Fitting a minibinder to a prolyl-tRNA synthetase associated domain

The chemical problem at this site is to cover exposed hydrophobic groups while accommodating the charges among them. The target, a prolyl-tRNA synthetase associated domain-containing protein from Alphaproteobacteria, presents aromatic rings, bare backbone and basic side chains close together. All structures and binding effects described here come from prediction, and none from measurement.

The target sequence is: MSEEALRAAFADHGLAWNVLEHPAVFTVEESAAIHDALPGAHTKNLFLKDAGGAFWLVTVDHARRVDLKALAVAIGARKLSFGKAGDMERLLGVTPGSVTPLAAINDREGRVRVVLDAGLAEAARVNVHPLRNTATVGLPGRALLGLLADWGHEPLVATIPERAFAPPGAGAEQDAKFVPDTGGKSD

The starting binder, of 68 residues, is: NDEFEYYLNFGFKFPNNFPEFEAMLDLIYDDYEDGEITKEEFDKLMKMFKIEFPKFFAEYEYQERKRR

This is the structural model for those sequences.
């Protein structure tokens, strides 16, 4: 499906097509520039596969450090891992870096299970890619749910678990798993 | 070992941005804590990710230190 089909779907729902063009974003610094330029909630998208063979597309706030182990429990998935680029292209019509909940327009068979963070579903504006990582478009979270429903998806709206922060010394993995070499104050 | 081979062959090439890199390393830590990969496998993966993604790895270490 093309960006043209997305634009038509926006129009059918009374949504403005106010797209921001930008270079592809890869780093924290590059993301910050986009976040400063656009109001509303910024997102990240995880294309996942579980051990049972199910595919999941999970959209969360960009700042949420997702606990993928807890997420599997919360959404009823088997053990999660990242889906391969070939499956992403086949099922959603996007490449790595361009994943978006709007890619569900390309999942004609309903093969991908869509999950939207509850906070995003209630947000006045959610910023997502329009099938390419060189642009961003915003829409209300409820409107995103409406688009997904029109495309035959019944998105799961859930609170996405955040990875817990352990206090110093409590979970040895923070100190014991990293070489504590801070001699280079570089980068 | 299916988990180690996943990380070595696919996971190593997957991350395209810092959030994906962070999530991948978090999965590796979870698998190590759950016994799905050995300490030797874990150490090898960390070394490989640090060599291949030095800026992302440095940012990950900074975020972990800041959260302590």
């Amino acid at each position: 499906m093309s960006e043209e089909a997305l634009r038509a779907a926006f129009a059918d729902h009374g949504l403005a097509w106010n797209v921001l063009e930008h270079p592809a974003v890869f780093t924290v610094e590059e993301s910050a520039a986009i976040h400063d330029a656009l109001p509303g909630a910024h997102t990240k998208n995880l294309f996942l596969k579980d051990a049972g063979g199910a595919f999941w597309l999970v959209t969360v706030d960009h700042a949420r450090r997702v606990d993928l182990k807890a997420l599997a429990v919360a959404i009823g998935a088997r053990k999660l891992s990242f889906g391969k680029a070939g499956d992403m292209e086949r099922l959603l019509g996007v490449t790595p870096g361009s994943v978006t909940p709007l890619a569900a327009i390309n999942d004609r068979e309903g093969r991908v299970r869509v999950v939207l963070d509850a906070g995003l579903a209630e947000a006045a504006r959610v910023n997502v890619h329009p099938l390419r990582n060189t642009a961003t478009v915003g829409l209300p979270g409820r409107a995103l749910l409406g688009l997904l429903a029109d495309w035959g998806h019944e998105p799961l709206v859930a609170t996405i678990p955040e990875r817990a922060f352990a206090p110093p010394g409590a979970g040895a993995e923070q100190d014991a798993k990293f070489v504590p070499d801070t001699g280079g104050k570089s980068d | 070992n299916d988990e180690f081979e996943y990380y070595l062959n696919f996971g190593f090439k997957f991350p395209n941005n810092f959030p994906e890199f962070e999530a991948m390393l978090d999965l590796i830590y979870d698998d190590y804590e759950d016994g799905e990969i050995t300490k030797e496998e874990f150490d090898k993966l960390m070394k490989m990710f640090k060599i291949e993604f030095p800026k992302f790895f440095a940012e990950y270490e900074y975020q972990e230190r800041k959260r302590r």

Each mutant is made from the incumbent, the best design so far, and compared with it. Mutations always lie in the binder, and their partners across the interface are marked as target residues.

The first mutant combines Tyr6Trp, Phe14Leu, Tyr29Met and Phe42Asn. Tyr6 hydrogen-bonds to the backbone of target Phe82, against which Phe14 rests, while Tyr29 and Phe42 touch target Lys177. Predicted binding is much weaker. No reliable complex emerges, so the loss cannot be traced to a particular contact.

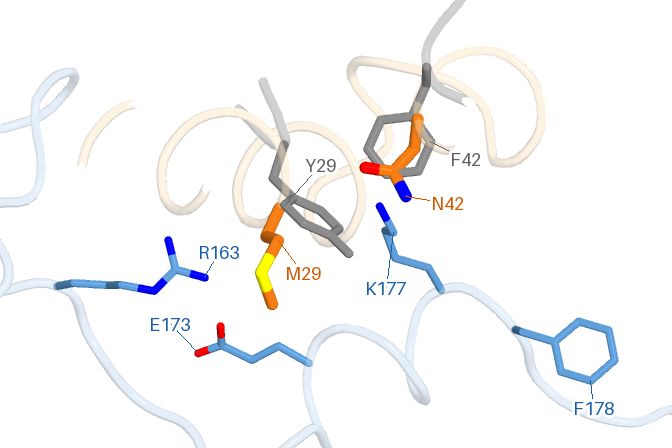
Tyr29Met and Phe42Asn near target Lys177 and Phe178, with old side chains gray, new ones orange and target residues blue. In every panel, a dashed line is a polar contact in that particular model; only those that persist from model to model count as bonds in the text.

Phe14Leu alone replaces the loop ring lying against target Phe82. The modelled interaction gets much weaker, again with no dependable placement. Leucine is hydrophobic too, so the ring's size or flat shape probably matters. This mutation could by itself account for the previous result.

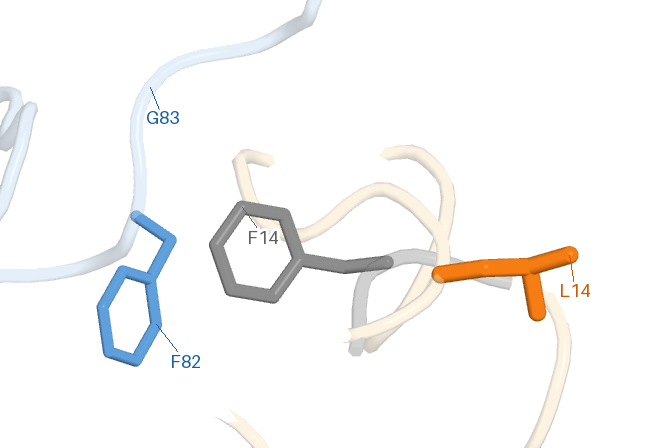
Phe14Leu, laid onto the earlier pose, beside target Phe82 and Gly83.

Glu22Trp and Phe42Trp alter a second-helix salt bridge to target Arg65 and a third-helix contact with target Lys177. Predicted binding is far weaker, and the binder's position becomes uncertain. Either the lost charge pair or the added bulk could be responsible.

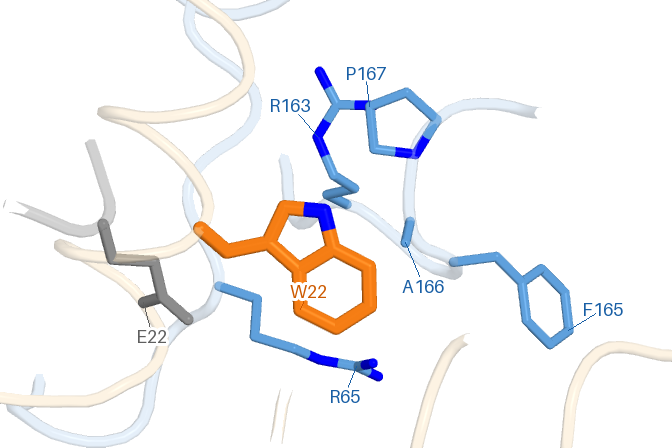
Glu22Trp near target Arg65, Arg163 and Phe165.

Phe10Glu is paired with Phe56Leu. Phe10, in the first helix, covers target Phe82, Gly83 and Lys84, whereas Phe56 only grazes target Phe26. The modelled interaction gets stronger, and this mutant becomes the incumbent. In a shifted pose, Glu10 lies against target Lys84, Asn16 reaches target Phe26, and Glu20 meets target Phe82 and Pro96. An acid plausibly suits the neighbouring lysine, although neither mutation is isolated.

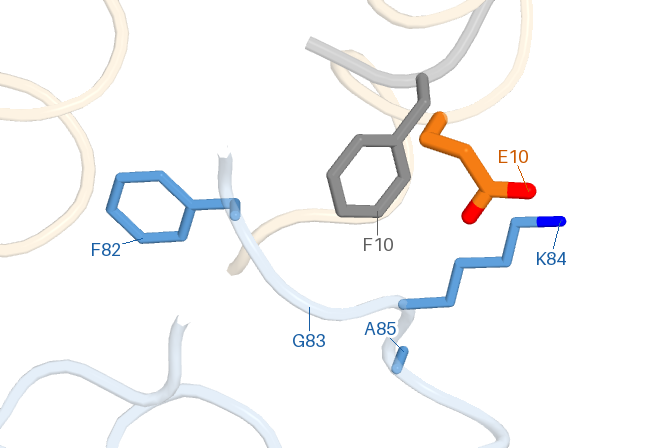
Phe10Glu beside target Phe82, Gly83, Lys84 and Ala85.

Arg68Gln changes the binder's C-terminal residue, which brushes target Ala166 and Pro168. Predicted binding is essentially unchanged, and the incumbent stays. The glutamine settles against target Phe165 and Glu173, but contacts made by a presumably mobile chain end may be worth little.

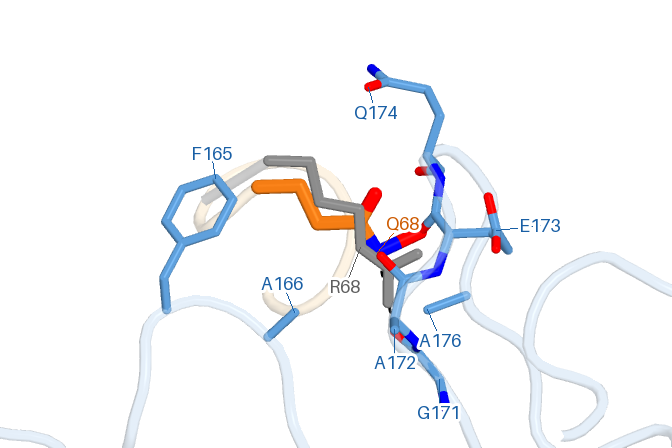
Arg68Gln near target Phe165, Ala166 and Glu173.

Lys13Met removes a first-helix charge in marginal contact with target Pro96. The modelled interaction gets weaker. Methionine finds no lasting partner, the pose moves, and Glu20 loses its hydrogen bond to the backbone of target Gly97. The lysine may help position the binder indirectly.

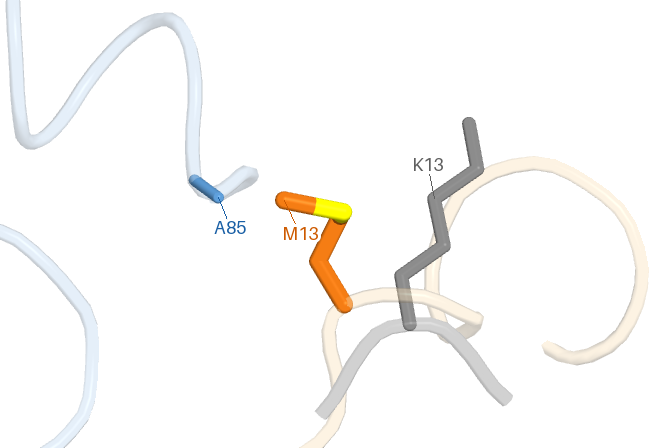
Lys13Met near target Ala85.

Asp26Asn and Glu59Ile each remove an acid: Asp26 forms salt bridges with target Arg65 and Arg163, and Glu59, in the fourth helix, leans on target Val28. Predicted binding is much weaker, with no trustworthy complex. Neutralising the partner of these arginines is a likely cause, but Glu59Ile may contribute.

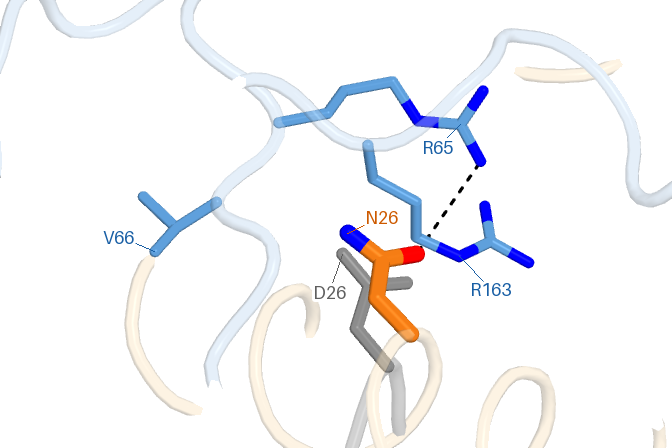
Asp26Asn beside target Arg65, Val66 and Arg163.

Glu36Gln neutralises a loop residue at the fringe of target Lys79. The modelled interaction holds about level, and the mutation is not kept. Glutamine makes the same glancing contact, suggesting that this charge contributes little in this pose.

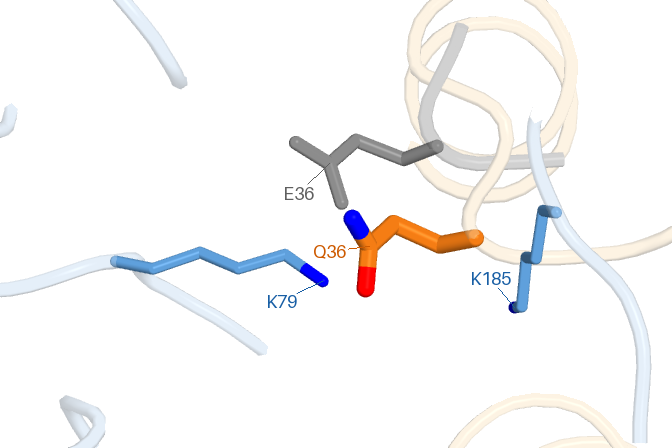
Glu36Gln near target Lys79 and Lys185.

Tyr6Phe, Pro15Val, Asn16Ile and Glu20Gln come together. Tyr6 bonds to the backbone of target Phe82, Pro15 has no stable partner, Asn16 touches target Phe26, and Glu20 contacts target Phe82, Pro96 and Gly97. Here predicted binding is weaker. Phe6 keeps its packing without the hydrogen bond, Ile16 spreads onto target Pro96 and Gly97, and Gln20 turns to the backbone of target Asn45. The extra hydrophobic contact apparently fails to offset the lost hydroxyl, the altered loop or both.

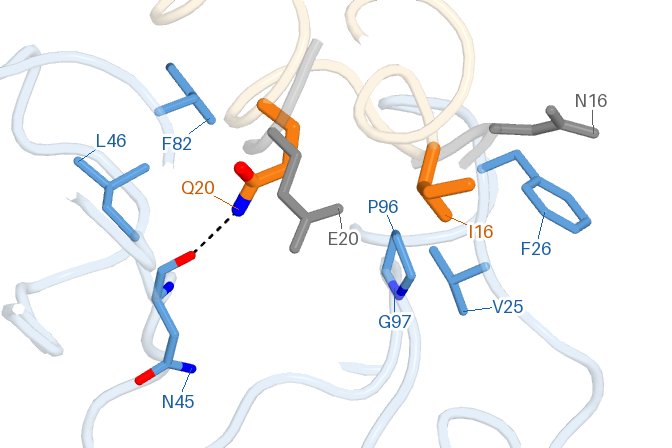
Glu20Gln and Asn16Ile near target Phe26, Asn45, Pro96 and Gly97.

Glu10Ile and Asn17Tyr replace residues resting on target Lys84 and Gly97, respectively. The result is a weaker modelled interaction. Ile10 scarcely reaches the target and Tyr17 gains no new partner, while the binder shifts and Glu20 leaves target Pro96 and Gly97. This fits a preference for glutamate at position 10 without proving it.

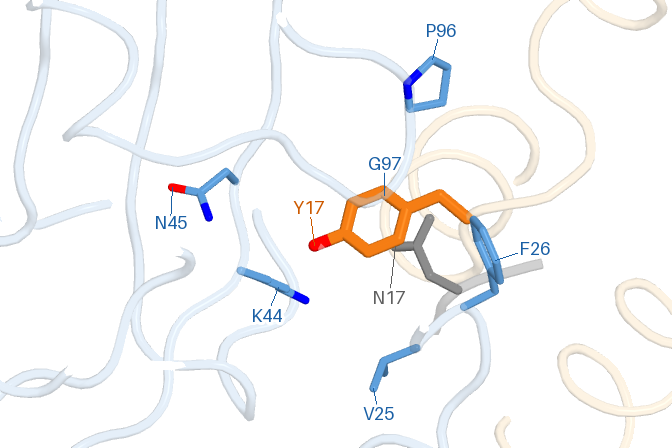
Asn17Tyr near target Phe26, Pro96 and Gly97.

Met24Asp and Arg68Ile change a second-helix residue touching target Phe82 and the loosely engaged terminus. Predicted binding is weaker. Asp24 still meets the ring and Ile68 has no steady partner, but the pose moves, costing Tyr6 its hydrogen bond and Glu10 its contact with target Lys84. Pressing a short, charged side chain against an aromatic ring is probably unfavourable, though the mutations are not separated.

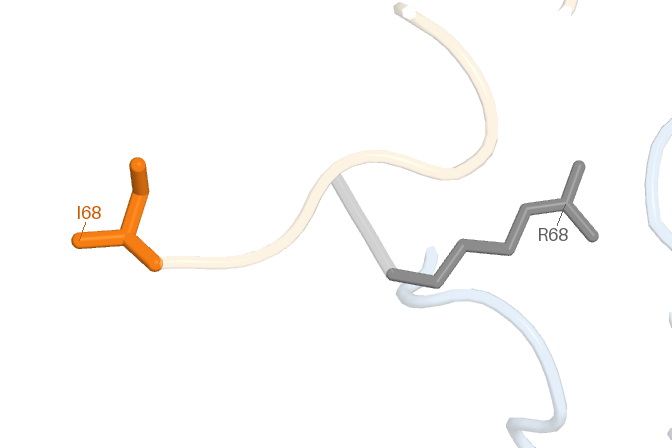
Arg68Ile, with the old binder laid onto the new pose and no target residue close enough to draw.

The next mutant carries Tyr6Trp, Lys13Arg, Phe18His and Ala23Asp. Tyr6 engages target Phe82 and Lys13 skims target Pro96; Phe18 covers target Val28 and pairs its backbone with target Phe26; Ala23 sits against target Leu46 and Phe82. The modelled interaction gets weaker. Trp6 retains a backbone hydrogen bond, but His18 loses the pairing. Asp23 gains a salt bridge with target Lys44, while Glu20 loses its contacts in the shifted pose. The new charge pair may not repay the hydrophobic packing it displaces.

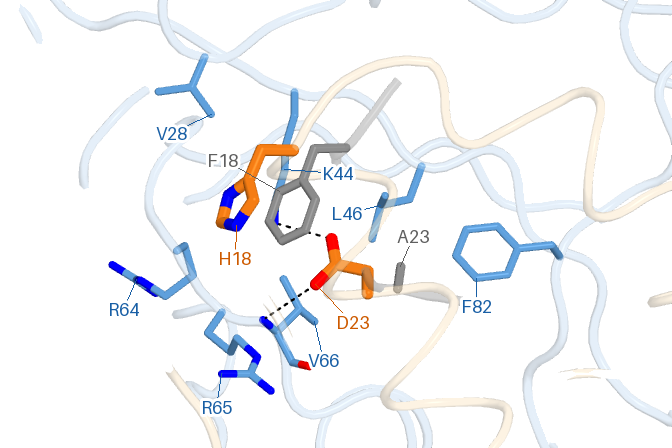
Ala23Asp and Phe18His near target Val28, Lys44, Leu46 and Phe82.

Pro15Gln and Glu20Asn alter the loop proline, which lacks a steady partner, and the second-helix glutamate spanning target Phe82, Pro96 and Gly97. Predicted binding becomes far weaker. Neither new residue holds a contact, and Ala23 parts from target Leu46. Asparagine may be too short, or the loop may need its proline.

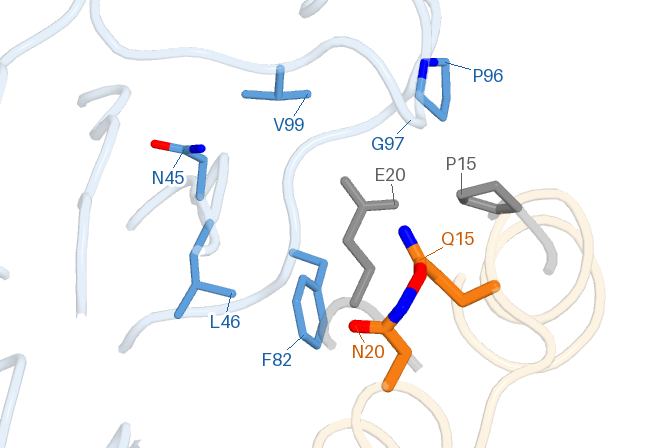
Glu20Asn and Pro15Gln near target Leu46, Phe82, Pro96 and Gly97.

Pro15Asp changes only that proline, still without a regular partner. The modelled interaction gets much weaker. Aspartate hardly reaches target Phe26 and Pro96, while Phe14 leaves target Phe82 and Phe18 loses its backbone bond. Proline restricts backbone rotation and probably shapes the loop for its neighbours, consistent with the losses in the mutants carrying valine or glutamine here.

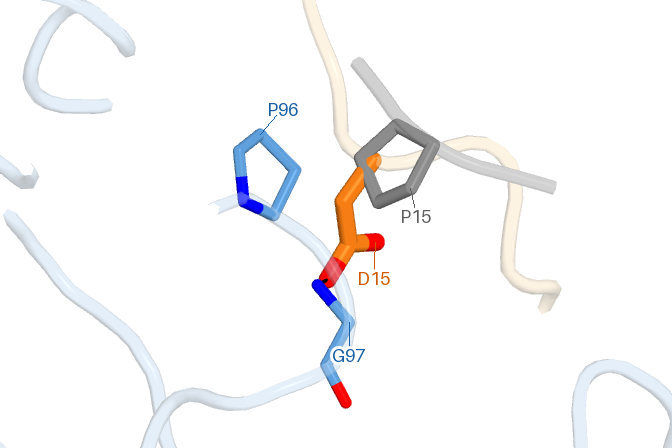
Pro15Asp beside target Pro96 and Gly97.

Glu20Met replaces the acid that lies on target Phe82 and Pro96 and bonds to the backbone of target Gly97. Predicted binding is stronger, making this the incumbent. Met20 nestles against target Lys44 and Leu46. As the binder shifts, Tyr6 transfers its hydrogen bond to target Gly83 and Glu10 gains one to the backbone of target Ala85, although Phe18 loses its backbone pairing. A long nonpolar chain likely suits this recess better than glutamate or the polar amides tried earlier.

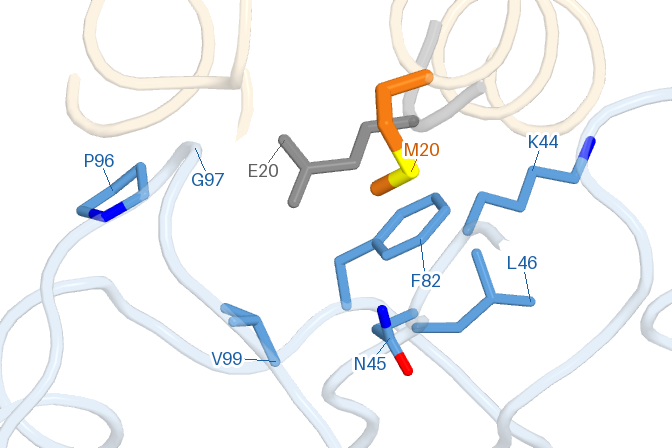
Glu20Met among target Lys44, Asn45, Leu46, Phe82 and Pro96.

Leu27Ala, Phe57Tyr, Gln63Asp and Arg68Gln follow together. Leu27, in the second helix, touches target Leu68, Ser81 and Phe82; the others have no persistent partners. The modelled interaction gets stronger, and all four mutations pass into the incumbent. Ala27 keeps only target Phe82, and the other new residues make little or no contact. Phe18 regains its backbone pairing and Pro19 meets target Lys44 and His62, while Asp31 loses its salt bridge to target Lys79. The smaller residue at position 27 may let the helix reseat, but no mutation can be credited individually.

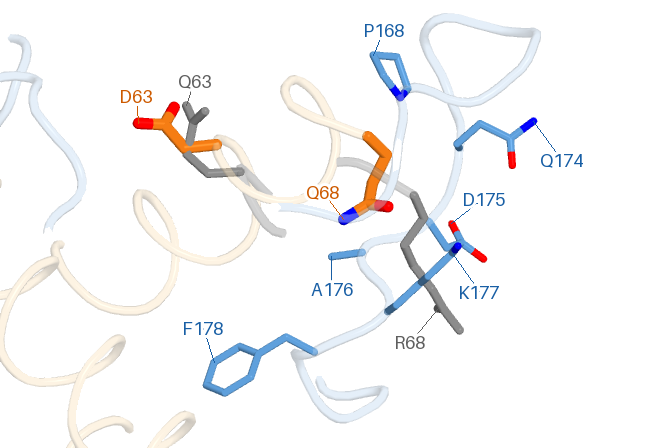
Arg68Gln and Gln63Asp near target Pro168, Lys177 and Phe178.

Asn16Pro alters the loop residue resting on target Phe26. Predicted binding is weaker, so the incumbent stands. Pro16 touches target Gly97 instead, Pro15 loses its recently acquired contacts with target Pro96 and Gly97, and Met20 leaves target Asn45. A second consecutive proline probably distorts the loop.

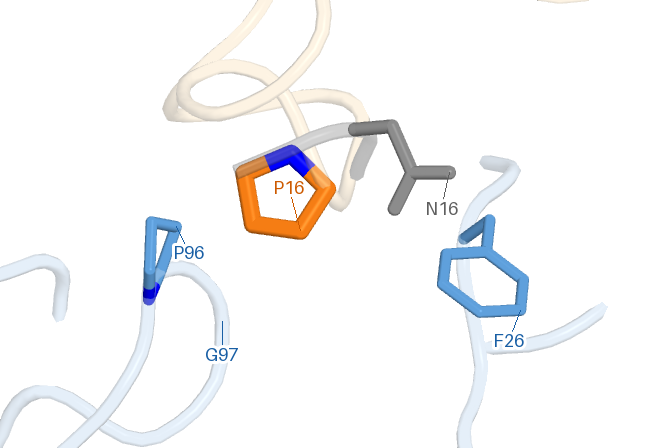
Asn16Pro near target Phe26, Pro96 and Gly97.

The best design therefore carries Phe10Glu, Glu20Met, Leu27Ala, Phe56Leu, Phe57Tyr, Gln63Asp and Arg68Gln. Its interface is modelled with confidence, and its predicted binding is far stronger than that of the starting binder.

Its sequence is: NDEFEYYLNEGFKFPNNFPMFEAMLDAIYDDYEDGEITKEEFDKLMKMFKIEFPKLYAEYEYDERKRQ

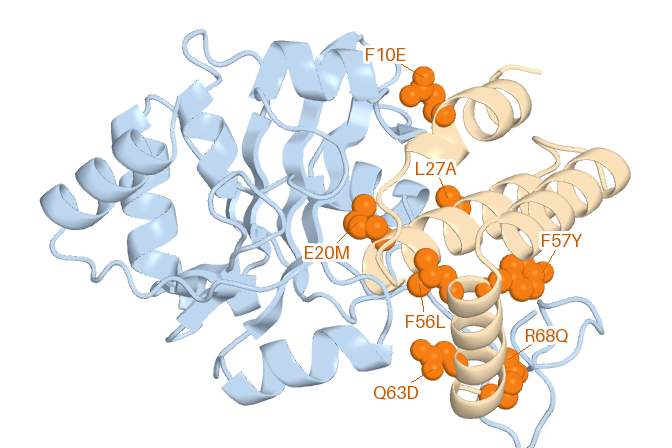
The final complex, with the target pale blue, the binder pale orange and side chains that differ from the start as orange spheres.

The predictions favour a hydrophobic centre held by a well-shaped loop. Single mutations give the clearest support: an aromatic ring at binder position 14 against target Phe82, proline at 15, and a long nonpolar side chain at 20 against target Lys44 and Leu46. They also favour lysine over methionine at 13 and asparagine over proline at 16.

Less directly, they favour Phe18 on target Val28, a hydrogen-bonding aromatic at 6, glutamate at 10 beside target Lys84 and Ala85, a small residue at 27, and acids at 22 and 26 facing target Arg65 and Arg163. Glutamine at 36 or 68 makes little predicted difference. The changes to avoid, on this modelled evidence, are shrinking the ring at 14, disturbing the loop and, more tentatively, removing the acids that face the arginines or placing aspartate at 23 or 24 beside target Phe82.